A nanobody against YukD from Lachnobacterium bovis

The surface this nanobody covers is made of a β-strand and a neighboring helix, with exposed backbone along the strand, nonpolar side chains between the two, and polar and acidic residues around the margins. It belongs to YukD, a protein of the WXG100 secretion system (Wss) of Lachnobacterium bovis.

The target sequence is: MKIIITITNPTNKVGYDIQIDNKQKISTTLKVCSENLAGLEFADRCKKIRLWDGGRLIPVEKTYDEAQIYSGSKIIVED

The starting nanobody, of 117 residues, is: EVQLVESGGGLVQPGGSLRLSCVGSGRLSDYNSNGWYRQAPGQEPEFLARILKFDITVYADSVKGRFTISRDLAKSTVYLQMDYLKPEDTAVYYCNARGKSPSDEAWGQGTQVTVSS

Computed backbone of the complex, before any changes:
Amino acid sequence: MKIIITITNPTNKVGYDIQIDNKQKISTTLKVCSENLAGLEFADRCKKIRLWDGGRLIPVEKTYDEAQIYSGSKIIVED
Amino acid sequence: EVQLVESGGGLVQPGGSLRLSCVGSGRLSDYNSNGWYRQAPGQEPEFLARILKFDITVYADSVKGRFTISRDLAKSTVYLQMDYLKPEDTAVYYCNARGKSPSDEAWGQGTQVTVSS
Repeated sequence: MKIIITITNPTNKVGYDIQIDNKQKISTTLKVCSENLAGLEFADRCKKIRLWDGGRLIPVEKTYDEAQIYSGSKIIVED
Repeated sequence: EVQLVESGGGLVQPGGSLRLSCVGSGRLSDYNSNGWYRQAPGQEPEFLARILKFDITVYADSVKGRFTISRDLAKSTVYLQMDYLKPEDTAVYYCNARGKSPSDEAWGQGTQVTVSS
């Protein structure tokens, strides 16, 4: 199932709205973002992401489906 | 190096839909990503959408929810589905393939989209 999320780094103030398949691992997203999106080059080294709503930390080896991340969610990656 | 050719542009009424195609002469899978840009006369090019590996896609705020990028690697083709078109979407639309570095870019010659009643 395709979902649209916002991936952000508040330290350098970049953010992107991206569409992904919710069966994909978060780590796959971070690797692709690190290779393609300015300001996110560090993202493939992240072991966890943080949800904007509630601030929960999620291990990147989970899929978005497993983490119950849905369209409209905003995730935070930090170096 | 890939050569890119856009098609599918034309005249459409406001609120209408249009699908653009971009055919590459090489394997699009050899590139990191494919994108769509547009340029109206006298303005700088505007980024619209980009499709990355694993079909991860990125959209500009101006077209989010209205435009959808996709591709068919077997046909070496990238698509831009444009819905709810507005007169402000009138421009020449360019497709792009980007390699490992920003200097590894290929551009098409563009296709005109005109949104007018």

Numbering runs sequentially along each chain and follows no antibody scheme. The structures and the effect of every change are computed predictions, not measurements.

At the start, the binder makes contact mainly through CDR2. Its L52, F54 and I56 gather around V32 on the target helix, while its T57 pairs backbone to backbone with Q19 on the target strand. In the framework, K64 forms a salt bridge with target D17, and D61 sits close to that same acid. Each variant is built on the best design so far, the parent, and compared with it.

We begin with N32L in CDR1, where the asparagine only grazes target E35 and N36. In the computational screen, N32L is predicted to leave binding about unchanged, so the starting design remains the parent. The leucine brushes the same two residues just as lightly, and probably neither side chain buries enough surface in this parent to matter.

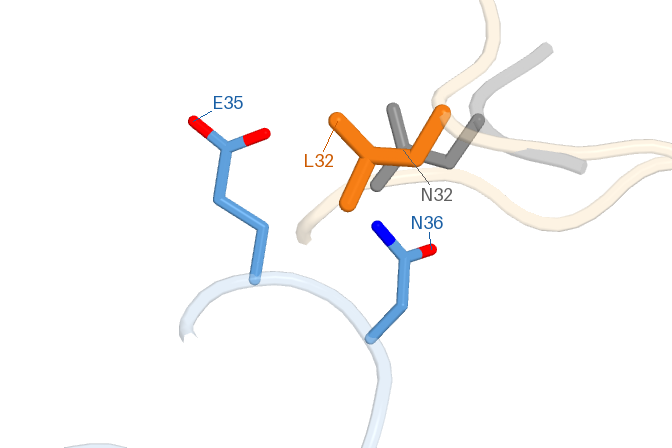
N32L beside target E35 and N36, with the old side chain in gray, the new one in orange and target residues in blue. Here and below, any dashes link polar atoms that lie close in one sampled model; the text follows the consensus of the predictions, so the two can differ.

T57A trims the CDR2 residue whose backbone is hydrogen bonded to that of target Q19. With T57A in place, the binder is predicted to bind far more tightly, and this variant becomes the parent. The bond to Q19 survives, as it needs no side chain. Nearby, binder F54 gains a backbone hydrogen bond to target Q24, while binder I56 loses its contact with that glutamine. Removing the β-branched, polar threonine may let the loop settle more comfortably against the target.

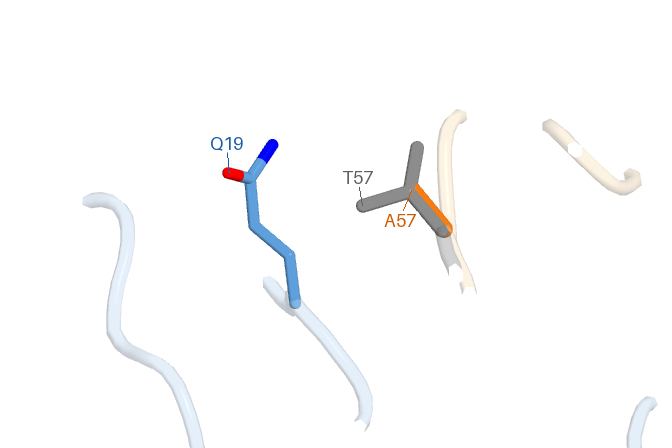
T57A beside target Q19.

S33D + L52T + F54L alters three binder residues. S33 in CDR1 has no stable contact, L52 rests on target V32 and N36, and F54 lies against target T28 and V32 while its backbone bonds to Q24. This variant loses a great deal of predicted affinity and is dropped. It cannot be placed reliably on the target, so there are no new contacts to read. Shrinking both hydrophobic residues that face the helix is a plausible cause, though the added aspartate could contribute.

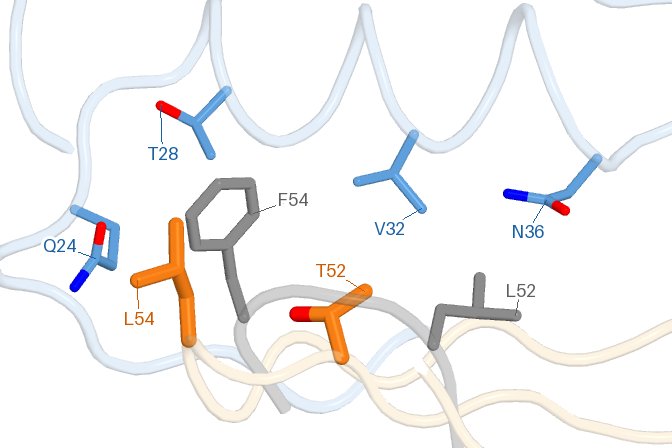
F54L and L52T with target Q24, T28, V32 and N36.

L52N + I56M + A57L lies wholly in CDR2. In the parent, L52 touches target V32 and N36, I56 sits among target I20, T29 and V32, and A57 makes the backbone bond to Q19. Against the parent, the predicted outcome is a large loss, again without a dependable binding mode. A polar amide beside V32, or a flexible methionine in place of the compact isoleucine, could loosen the hydrophobic cluster, but the three changes cannot be separated.

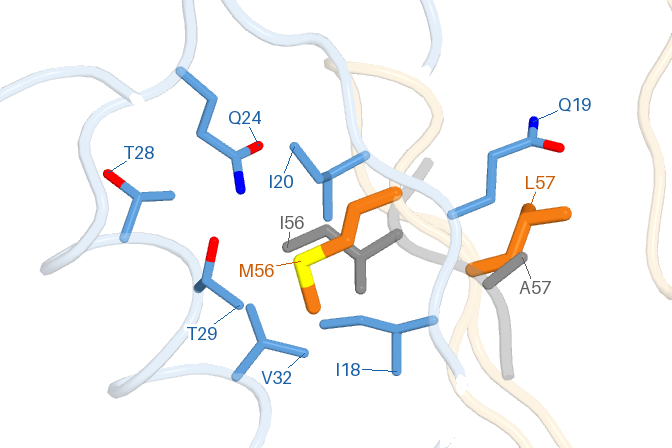
I56M and A57L with target I18, Q19, I20, Q24, T28, T29 and V32.

L52F + F54L + V58F swaps the two binder side chains that flank target V32 and enlarges V58, a CDR2 residue that in this parent leans on target Y16 and L37. The combination is predicted to weaken binding severely, and the position of the nanobody becomes uncertain. All three sites stay hydrophobic, which suggests that shape matters as well as greasiness, although no single change can be blamed.

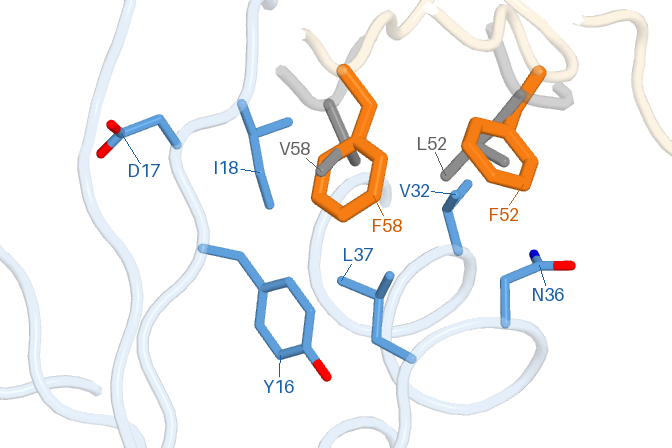
V58F and L52F with target Y16, D17, I18, V32, N36 and L37.

N32K + V58L + K100R makes one change in each CDR. Of the old residues, only V58 engages the target consistently, through Y16 and L37. With these changes the modelled binder holds the target more tightly, and all three are carried forward. Binder K32 donates a hydrogen bond to the backbone of target E35, and L58 reaches target I18 in addition to Y16 and L37. R100 finds no lasting partner, and binder Y59 gives up a backbone hydrogen bond to target D17. The fuller packing at 58 and the new bond from 32 are both reasonable sources of the gain.

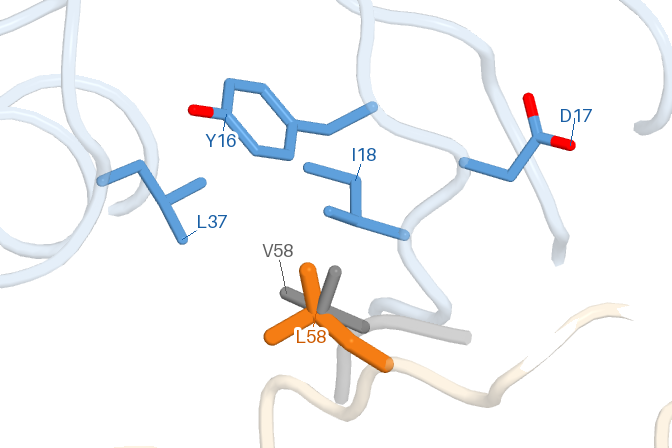
V58L with target Y16, D17, I18 and L37.

L58F puts an aromatic ring where the leucine contacts target Y16, I18 and L37. The variant loses predicted affinity, and the leucine stays. Phenylalanine keeps I18 and L37 but no longer meets Y16. Despite its size, the rigid ring apparently follows this surface less well than an aliphatic chain does.

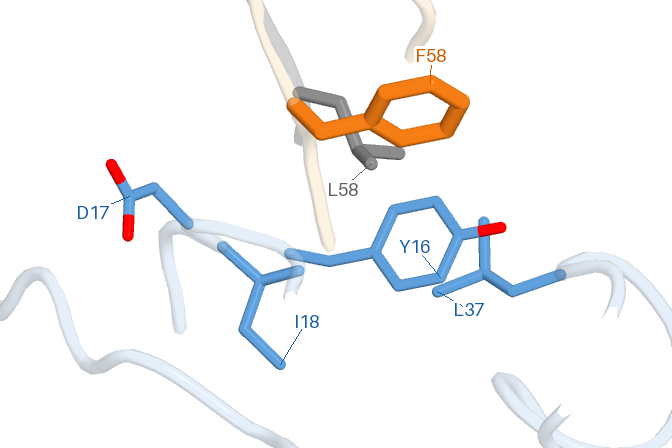
L58F with target Y16, D17, I18 and L37.

N34L replaces a CDR1 asparagine that has no regular contact with the target. The computed outcome is a gain, and this becomes the parent. The leucine does not engage the target either, so the contacts do not explain the result. An indirect effect on the nanobody's own loops is possible.

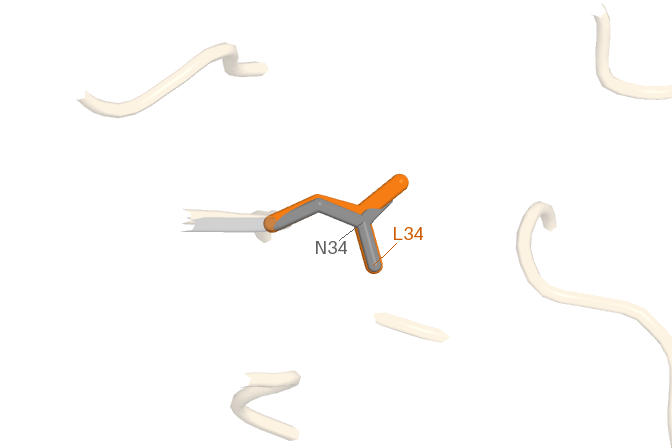
N34L, with no target residue near enough to be drawn.

I56F enlarges the binder residue that sits between I20 on the target strand and T29 and V32 on the helix. It is predicted to weaken binding greatly, and no well-defined complex emerges. The likely reason is steric: a space that suits isoleucine may have no room for a phenyl ring.

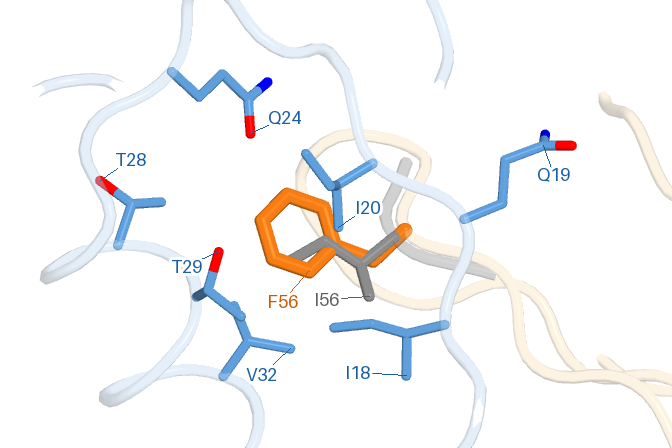
I56F with target I18, Q19, I20, Q24, T28, T29 and V32.

L58K brings a positive charge to the position that covers target Y16, I18 and L37, close to the acidic D17. With this change, the binder is expected to bind far more loosely. The lysine only skims Y16 and D17, makes no salt bridge, and lets go of I18 and L37. A nearby acid seems to be poor compensation for the lost nonpolar packing.

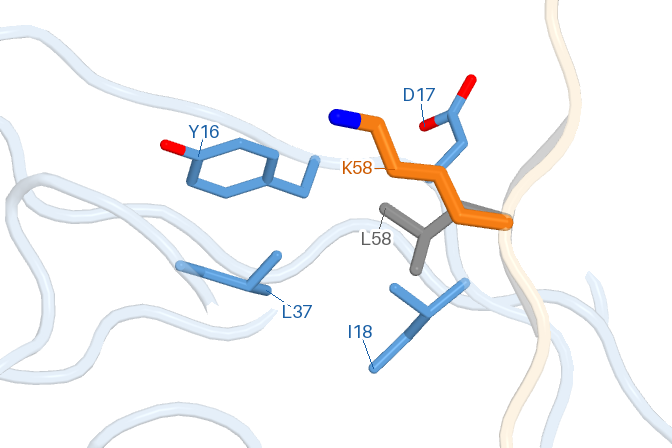
L58K with target Y16, D17, I18 and L37.

L52D substitutes an acid for the leucine lying on target V32 and N36. The variant loses much of its predicted affinity, and its placement on the target is unreliable. Aspartate is shorter than leucine and costly to strip of water, so it is probably a poor partner for the valine. The parent keeps L52.

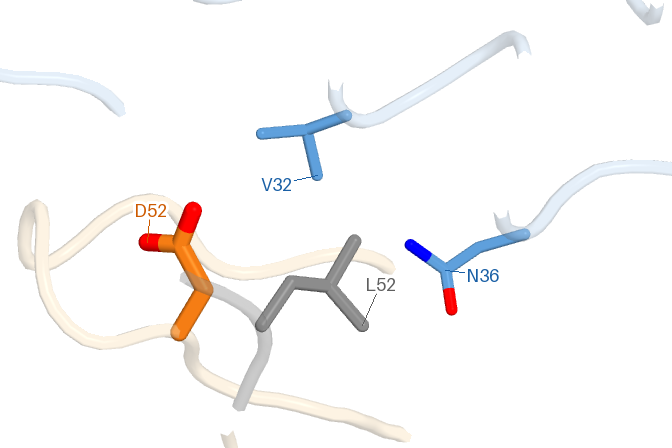
L52D with target V32 and N36.

K32L + A57M + L58M revisits three binder positions. K32 bonds to the backbone of target E35, A57 pairs with the backbone of Q19, and L58 covers Y16, I18 and L37. Relative to the parent, the predicted outcome is a gain, and this variant takes over as parent. L32 now rests against E35, M57 keeps the backbone bond while also packing against Q19, and M58 retains all the partners of the leucine. Elsewhere, binder I56 regains target Q24, and binder R100 forms a salt bridge with E35.

The credit cannot be divided among the three changes. Unbranched methionine may add surface at 57 without the drawback of threonine, and removing the lysine may leave E35 free for R100. Leucine at 32 made no predicted difference in the starting design, so any benefit from it here would depend on its new surroundings.

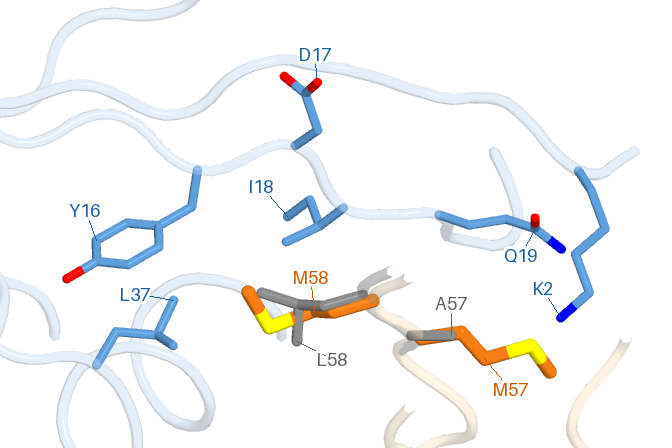
L58M and A57M with target K2, Y16, D17, I18, Q19 and L37.

L32E changes the CDR1 leucine that rests against target E35. It is predicted to weaken binding sharply and is not kept. The new carboxylate lies close to that of E35, and repulsion between the two is the natural explanation, since neutral and positive side chains have both been tolerated here.

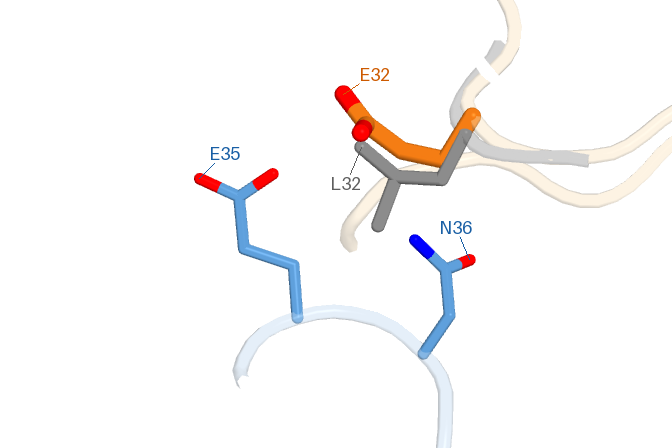
L32E with target E35 and N36.

I56T keeps the β-branch of a residue that now touches target I18, I20, Q24, T29 and V32, while making it smaller and more polar. With threonine there, the modelled binder holds on far more loosely. T56 still meets I18, I20 and V32 but loses Q24 and T29, and the backbone bond from binder F54 to Q24 also disappears. Taken with I56F, this suggests a closely fitted site that threonine underfills and phenylalanine overfills.

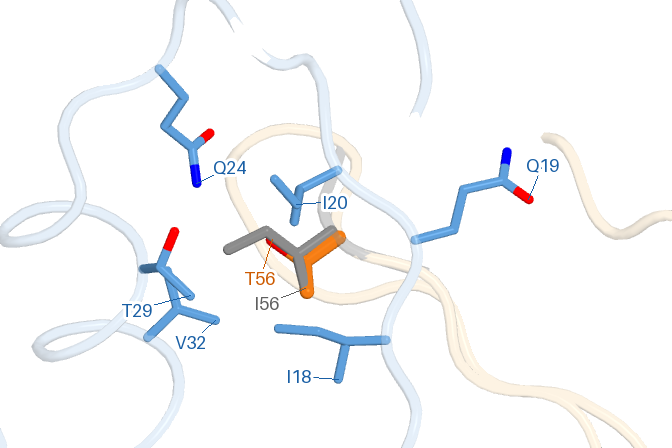
I56T with target I18, Q19, I20, Q24, T29 and V32.

M58F places the aromatic ring at 58 in the current parent, whose methionine spans target Y16, I18 and L37. The variant loses a large amount of predicted affinity. As with L58F, the ring touches I18 and L37 and misses Y16. Seeing the same pattern in two parents strengthens the inference that its shape does not fit.

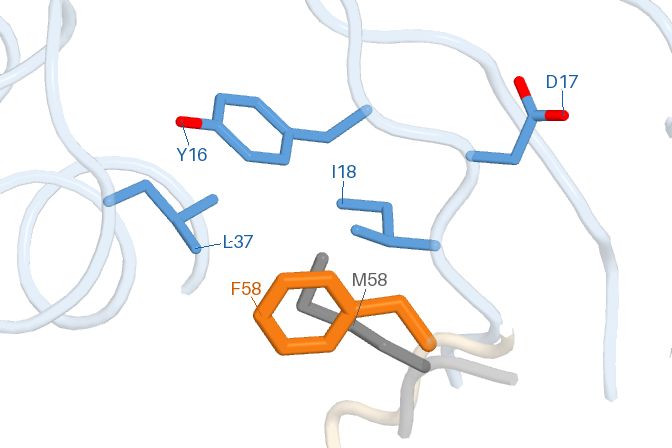
M58F with target Y16, D17, I18 and L37.

R100M exchanges the CDR3 arginine, which is salt bridged to target E35, for a long neutral side chain. The computed outcome is a loss, though a less severe one than for M58F. Methionine makes no persistent contact with the target. The charge pair therefore appears to contribute in this parent, even though the arginine had no partner when it first arrived.

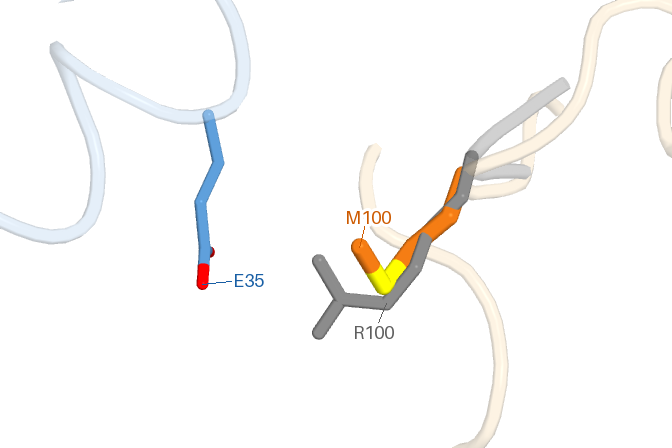
R100M with target E35.

M58R replaces the methionine on target Y16, I18 and L37 with a longer, positively charged residue. It is predicted to weaken binding greatly. Arginine still lies against Y16 and L37, but it loses I18 and gains no salt bridge to D17. As with lysine, the charged group probably sits badly on this mostly nonpolar patch.

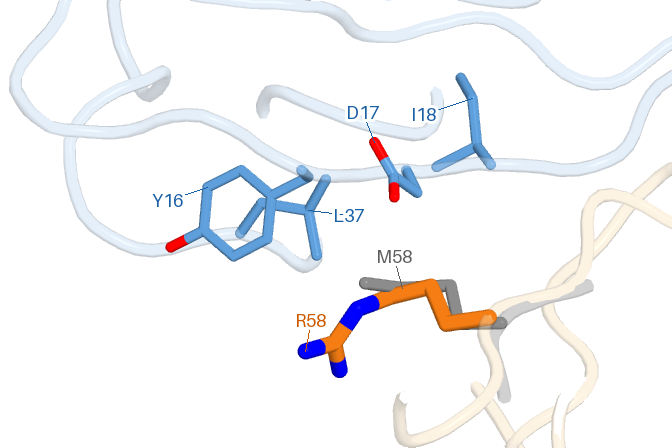
M58R with target Y16, D17, I18 and L37.

F54L, seen earlier only in combinations, now comes alone. The phenylalanine covers target T28 and V32, and its backbone bonds to Q24. With leucine there, the binder is predicted to bind far more loosely, and the parent stands. L54 keeps only T28, losing both V32 and the hydrogen bond. The ring seems to be needed to span the helix surface and hold the loop in position, and its removal may have contributed to both earlier losses that included F54L.

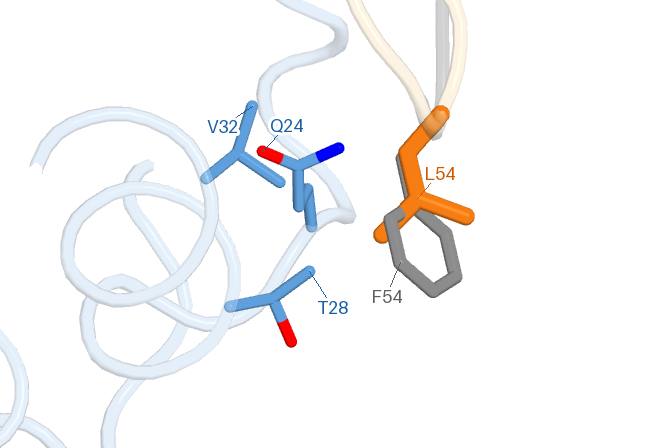
F54L with target Q24, T28 and V32.

The best design overall is thus the parent established by K32L + A57M + L58M. It differs from the start by N32L + N34L + T57M + V58M + K100R, is predicted to bind far better, and has a confidently modelled interface.

Its sequence is: EVQLVESGGGLVQPGGSLRLSCVGSGRLSDYLSLGWYRQAPGQEPEFLARILKFDIMMYADSVKGRFTISRDLAKSTVYLQMDYLKPEDTAVYYCNARGRSPSDEAWGQGTQVTVSS

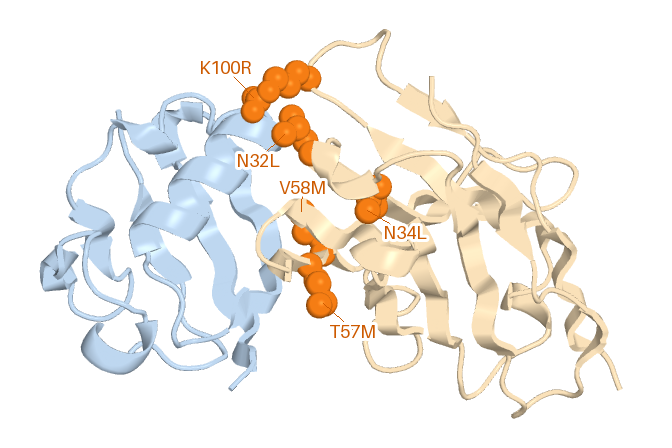
The final complex, with the target in pale blue, the binder in pale orange and the side chains that differ from the start as orange spheres.

For this target, the predictions favor a closely fitted hydrophobic CDR2 laid across the helix and strand. Binder L52, F54 and I56 carry the center of the interface around target V32, and every variant that alters any of them fares far worse. Position 57 pairs with the backbone of target Q19, where alanine is favored over threonine and methionine also serves. Position 58 does best with a nonpolar, nonaromatic chain, leucine or methionine, that reaches target Y16, I18 and L37 together.

At the margins, the favored design sets positive residues against the target's acids, R100 with E35 and K64 with D17, although K64 was never varied. It also has leucine at binder position 32 against E35, and leucine at 34, whose benefit has no visible contact behind it. The predictions argue against an acid at binder position 32 or 52, a smaller aliphatic residue in place of the ring at 54, a bulkier or a smaller polar residue at 56, and phenylalanine or a positive charge at 58.